A nanobody against a bacterial mRNA interferase

The nanobody covered a surface of the bacterial mRNA interferase made mostly of strands and loops. The strands presented a tryptophan, an aspartate and neighboring arginines. A proline-rich loop ending in a phenylalanine offered nonpolar surface, and other loops added polar side chains and backbone groups.

Target sequence: MVISQGEVWWADIPPPAGSEAGFRRPVVVVQGDALNRSRIATVVCVPLTGNLKWADAPGNVLLGARSTKLSKDSVANVSQIVALDKSFLTERVAKLSPSKVELVLSGIDVVLGR

Starting nanobody: QVQLVESGGGLVQAGGSLRLSCAASGFTFSLSMMAWFRRAPGKEREFVAAIRVRDGRTFYTDSVKGRFTISRDHAKNTVSLQMNSLRPEDTAVYYCATSGTTDYTNYWGQGTRVTVSA

Predicted complex (target, then binder):
């Protein structure tokens, strides 16, 4: 299975113990391609939500349906960044433009306080 | 519109069994992951069990493994939780949960109360 940074995938995210994103939803792969091509079993992702009120949260990125090839606009919810087993990624939907990938990566820096 | 309706709660003695049911509508059930959570009085809501409806893969919190079994029924769009060997610490309101298949928002039922007496 070939996974690249910036790709949008449907994923089965294990149900959370708390307020984390979970269940079946789209994610953006944010892991760098050197690791994506390696034998590492996991991939670091940012989950998407269709609840657009989250677009105003620090670091979050509004992604239009055209960019994601999903049926509706969504928000990359960067504070819920998660490592997933690669087998949980079930269907590739799209690949974001480099500029959208950079916006998501910059949003992660906000969450990390950088 | 996503709707989740729990049923089957009640009062049972320790060591007994109950079966909870969750009727689901308003989303594509076959593509969903369905879960049960519980909230005891004064405590945070905690994960109990989940099932990936497409292939039946299940997940359980450690304290219920071997005692609880989650299952799904494609024909009725329902998820069930068979709870055996119940203990007083299983006393809680049990909630069915999922995410919408198009909006990816988490949805919760109103809950069904389970009371396990000594």

Residues were numbered sequentially along each chain, without an antibody scheme. At the start, the binder's M33 lay against target D12, P15 and F23, its CDR2 arginines paired with D12, and its CDR3 reached from target F23 to W10 and G50. All structures here were computed, and every gain, loss or lack of change in stability was likewise an estimate rather than a measurement.

The first design, N106Y in CDR3, was predicted to destabilize the complex relative to the starting nanobody. N106 had rested on target F23 and hydrogen-bonded to R25. With tyrosine the binder could not be placed reliably, possibly because the ring was too large for a site suited to a short amide.

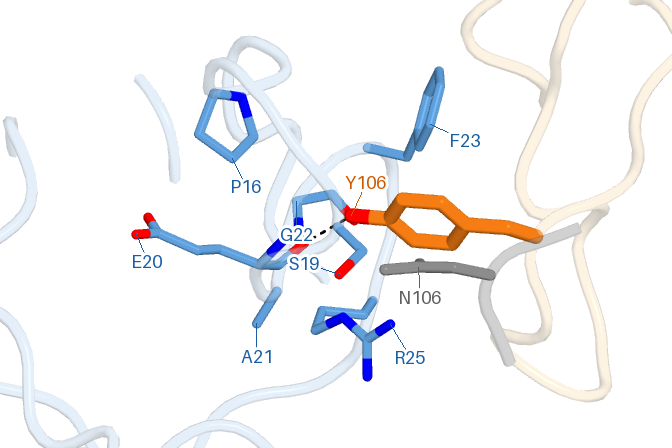
N106Y near target E20, F23 and R25, with the old side chain in gray, the new one in orange and target residues in blue. Each close-up shows one of several predicted models, with close polar atoms joined by dashes; the text goes by what most predictions agree on, which may be fewer bonds.

M33I in CDR1 was predicted to stabilize the complex, and this design became the current lead. Isoleucine kept methionine's contacts with target D12 and F23 but gave up P15. Elsewhere, binder N106 gained a hydrogen bond to the backbone of target S19, and binder W108 settled against that serine. The shorter, branched side chain may have let the target loop sit more favorably.

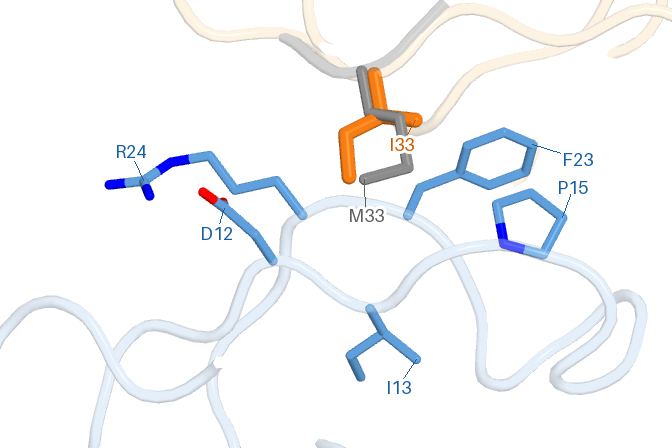
M33I beside target D12, P15 and F23.

R54Y in CDR2 was predicted to destabilize the complex greatly. The arginine had formed a salt bridge with target D12, despite lying near the positive charge of target R24. The tyrosine design had no dependable binding geometry, suggesting that the attraction had outweighed the repulsion.

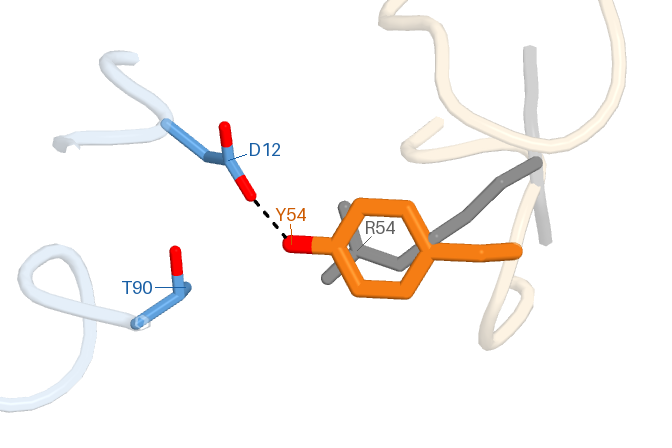
R54Y with target D12 and T90.

For T101F in CDR3, the prediction was a large destabilization. Threonine had only grazed target W10, and phenylalanine left the binder's placement uncertain. A light contact evidently did not guarantee room for a ring.

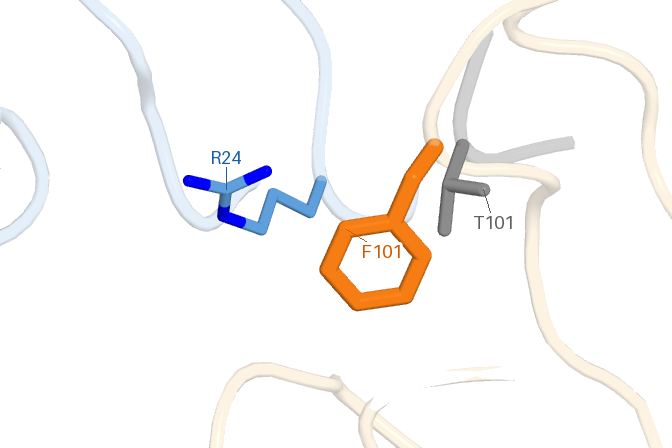
T101F near target R24.

T98Q, also in CDR3, was predicted to make the complex much less stable. T98 had made only a glancing contact with target F23, and no trustworthy arrangement emerged with glutamine. That small contact did not explain so large a loss.

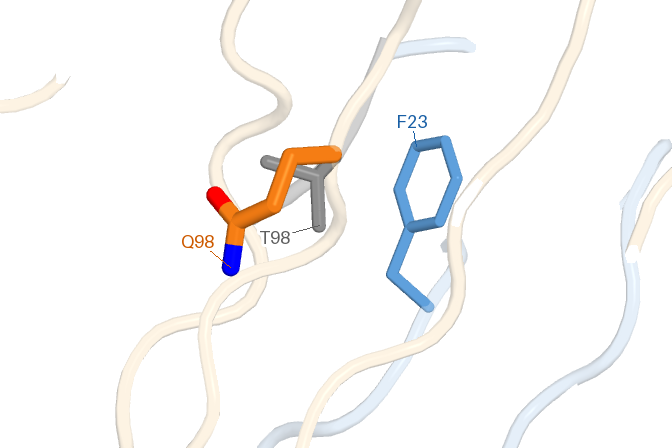
T98Q laid onto the earlier design's pose, beside target F23.

The next design combined Y104F and T105K in CDR3 and was predicted to stabilize the complex. Both substitutions joined M33I in the current lead. Like tyrosine, F104 lay against target W10, P26 and T49 and hydrogen-bonded through its backbone to R25. It stopped packing against R25 but added G50, L70 and S74, along with a backbone-to-backbone hydrogen bond to G50. K105 kept threonine's contact with target N51 and also reached G50, while binder R57 met target F88. Removing the hydroxyl may have seated the ring better in a partly nonpolar pocket, but neither substitution was tested alone.

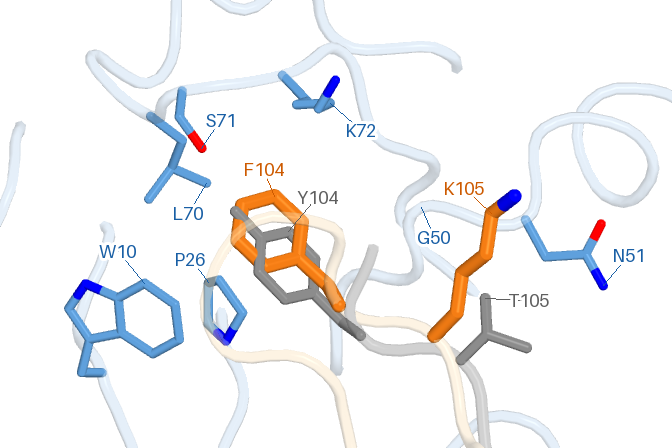
Y104F and T105K among target W10, P26, G50, N51 and L70.

T101E left the predicted stability about the same and was not kept. Glutamate brushed target W10 as threonine had, while binder F104 lost its packing and hydrogen bond with target G50. Position 101 appeared to tolerate a flexible, charged side chain.

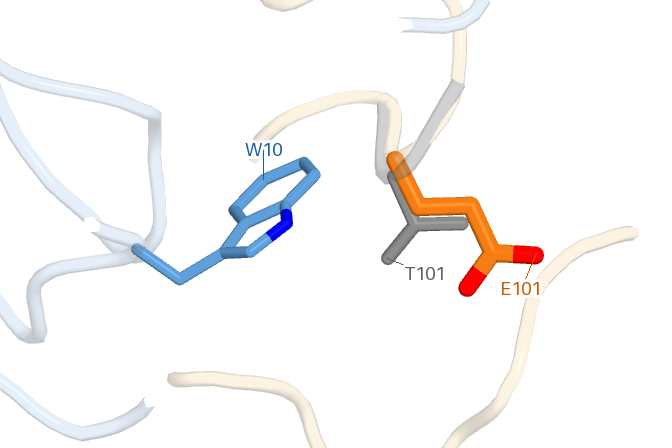
T101E beside target W10.

A50F in CDR2 was predicted to destabilize the complex severely. Both alanine and phenylalanine touched target P15, but the surrounding contacts shifted. Binder F47 lost P15, A35 gained it, and F37 met target P16 and A17. Binder R57 also left target F88, and T102 lost its backbone hydrogen bond to target S71. The larger side chain probably displaced the proline-rich loop.

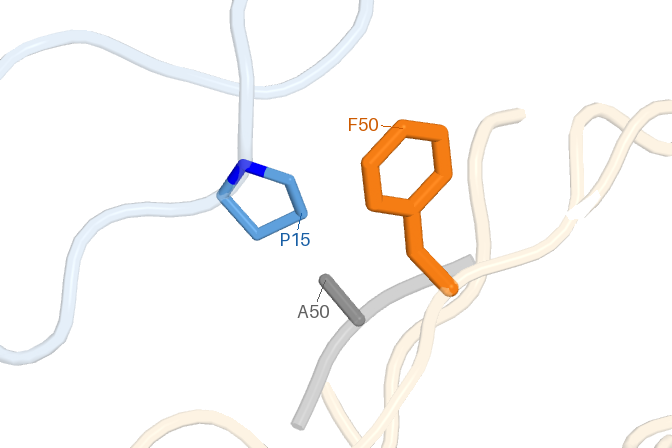
A50F against target P15.

A large predicted destabilization followed R52Y in CDR2. R52 had both lain against target D12 and formed a salt bridge with it. Tyrosine could not supply that charge, which may be part of why no convincing binding mode was found.

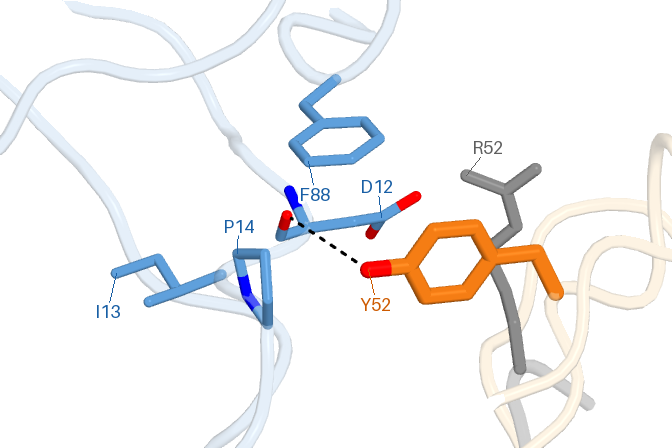
R52Y near target D12, I13, P14 and F88.

R52H, at the same position, was predicted to destabilize the complex, though less than tyrosine had. Histidine still touched target D12 but made no salt bridge. Binder I33 gained contact with target R24, and R57 lost target F88. Together, these designs suggested that D12 was best met by a long, positively charged side chain.

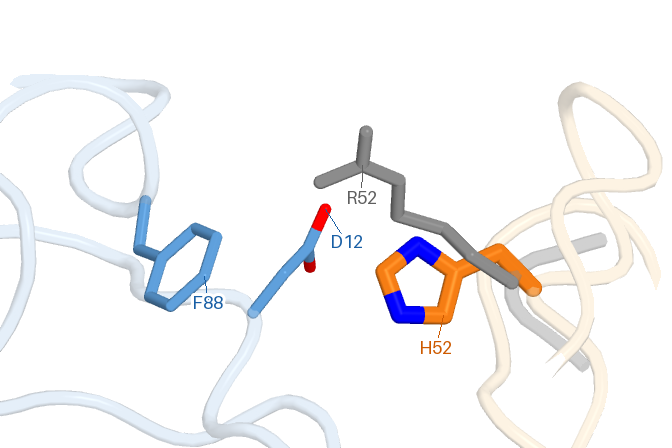
R52H with target D12 and F88.

T102V in CDR3 was predicted to be roughly neutral, so the current lead stood. The hydrogen bond to target S71 came from the binder's backbone and survived the exchange of a hydroxyl for a methyl group. Binder F104 lost its packing against target G50 at no evident cost.

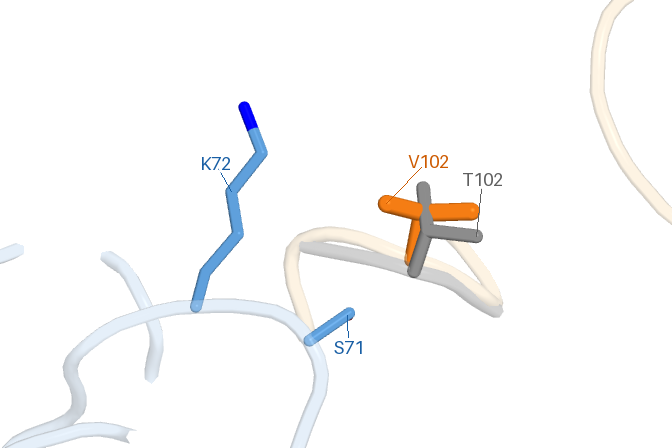
T102V beside target S71 and K72.

G100N in CDR3 was predicted to stabilize the complex and was carried into the current lead. Neither glycine nor asparagine made a lasting contact with the target. Next door, however, binder S99 gained a hydrogen bond to target R25, and T101 now rested against target W10 and R24. Asparagine allows less backbone freedom than glycine and may have favored a loop shape that presented its neighbors better.

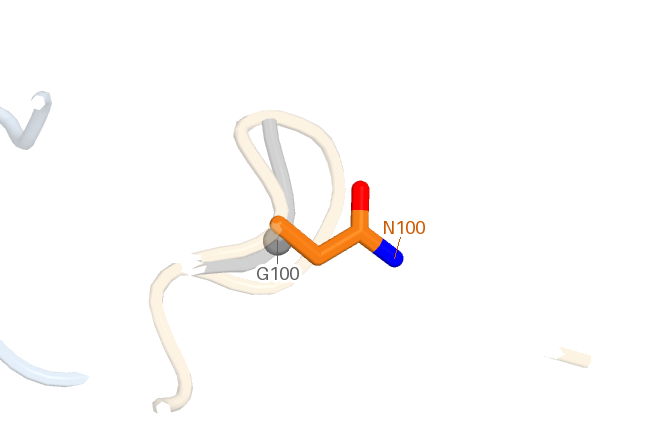
G100N, with no target residue close enough to be drawn.

With F104W, the complex was predicted to be far less stable. Tryptophan kept most of phenylalanine's contacts, added target R25 and L48, and replaced packing against S74 with a hydrogen bond. Binder T102 lost its bond to target S71, while R54 was no longer near target R24. The contacts did not readily explain the size of the loss, although the larger ring may have strained the fit.

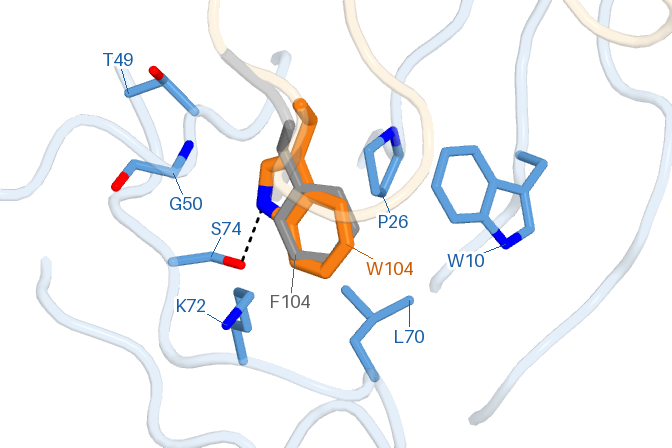
F104W among target W10, P26, T49, L70 and S74.

T101W was predicted to destabilize the complex sharply. Threonine by now sat against target W10 and R24, and with tryptophan the binder's position was unresolved. As with phenylalanine earlier, rigid bulk was a plausible cause.

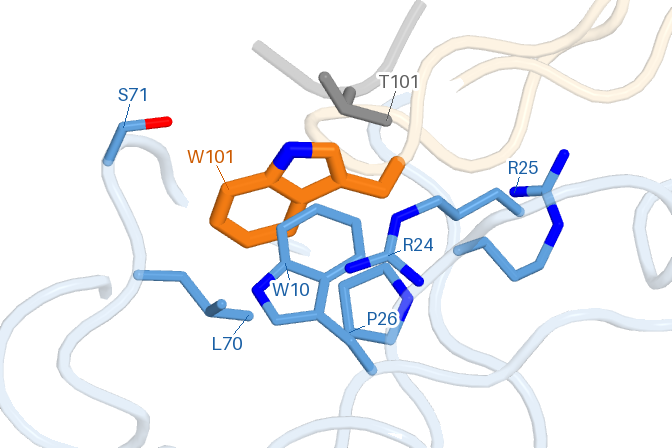
T101W laid onto the earlier design's pose, near target W10, R24, R25 and P26.

F104M made little difference to predicted stability, and phenylalanine stayed. Methionine preserved the backbone hydrogen bonds to target R25 and G50 and still touched P26, T49, L70, K72 and S74, though it no longer packed against W10 or G50. Binder R57 lost target F88, and D103 lost target K72. A flexible nonpolar chain seemed able to stand in for the ring.

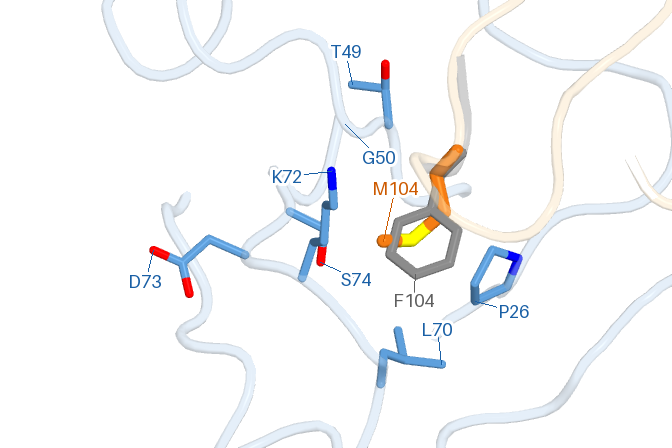
F104M among target P26, T49, L70, K72 and S74.

T101F, tried again on the current lead, was predicted to destabilize the complex heavily. This time the binder could be placed, and phenylalanine touched target W10 and R24 just as threonine had. Binder S99, however, lost its hydrogen bond to target R25, suggesting that the ring was accommodated at the expense of the neighboring loop residues.

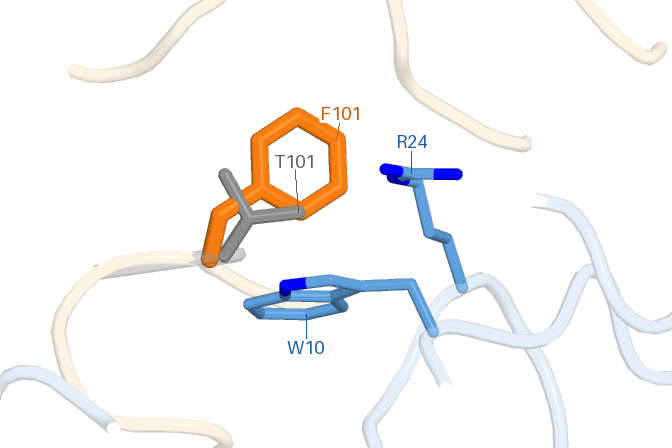
T101F beside target W10 and R24.

N106H brought a large predicted destabilization of the complex. Histidine retained asparagine's contact with target F23 and hydrogen bond to R25, and it added packing against E20 and hydrogen bonds to the backbone of E20 and G22. Meanwhile, binder S99 lost its bond to target R25, R57 lost target F88, and D103 lost target K72. The F88 and K72 contacts had also disappeared in the neutral F104M design, so a disturbance around S99 seemed the likelier cause.

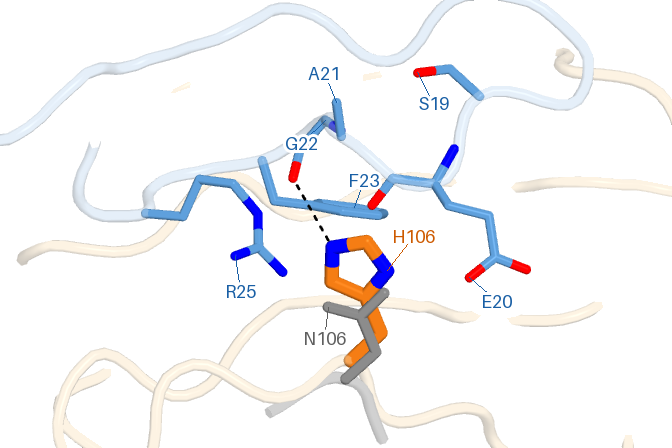
N106H near target E20, G22, F23 and R25.

The best design carried M33I, G100N, Y104F and T105K. Its complex was predicted to be far more stable than the starting one, and its interface was modelled with confidence.

Final nanobody: QVQLVESGGGLVQAGGSLRLSCAASGFTFSLSIMAWFRRAPGKEREFVAAIRVRDGRTFYTDSVKGRFTISRDHAKNTVSLQMNSLRPEDTAVYYCATSNTTDFKNYWGQGTRVTVSA

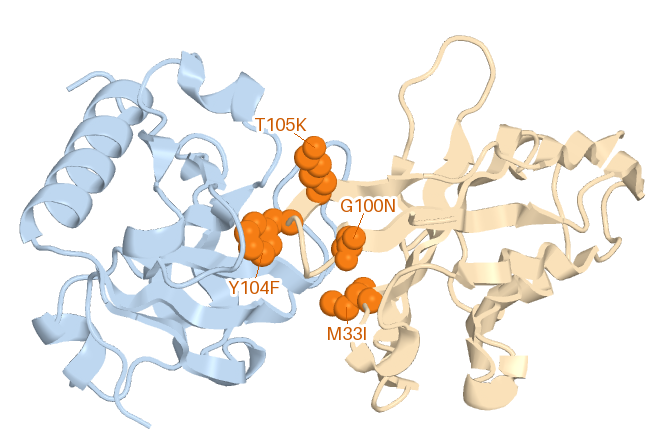
The whole final complex, with the target in pale blue, the binder in pale orange and the side chains that differ from the start as orange spheres.

Overall, the predictions favored arginines at binder positions 52 and 54 to pair with target D12. Against target P15 and F23 they favored a close-fitting nonpolar surface, with isoleucine at 33 and a small residue at 50, supported by binder A35, F37, F47 and A97. In the pocket around target P26, T49 and L70, they favored a moderately sized nonpolar side chain at 104, either phenylalanine or methionine, with its backbone bonded to target R25 and lysine alongside at 105. Elsewhere in CDR3 they favored asparagine at 100, threonine at 101, and the short polar S99 and N106 bonded to target R25.

The predictions argued against replacing the arginines at 52 and 54, and against glutamine at 98, tryptophan at 104, or aromatic rings at 50, 101 and 106. Even where these larger side chains made new contacts, existing ones were lost elsewhere and the complex was predicted to be less stable.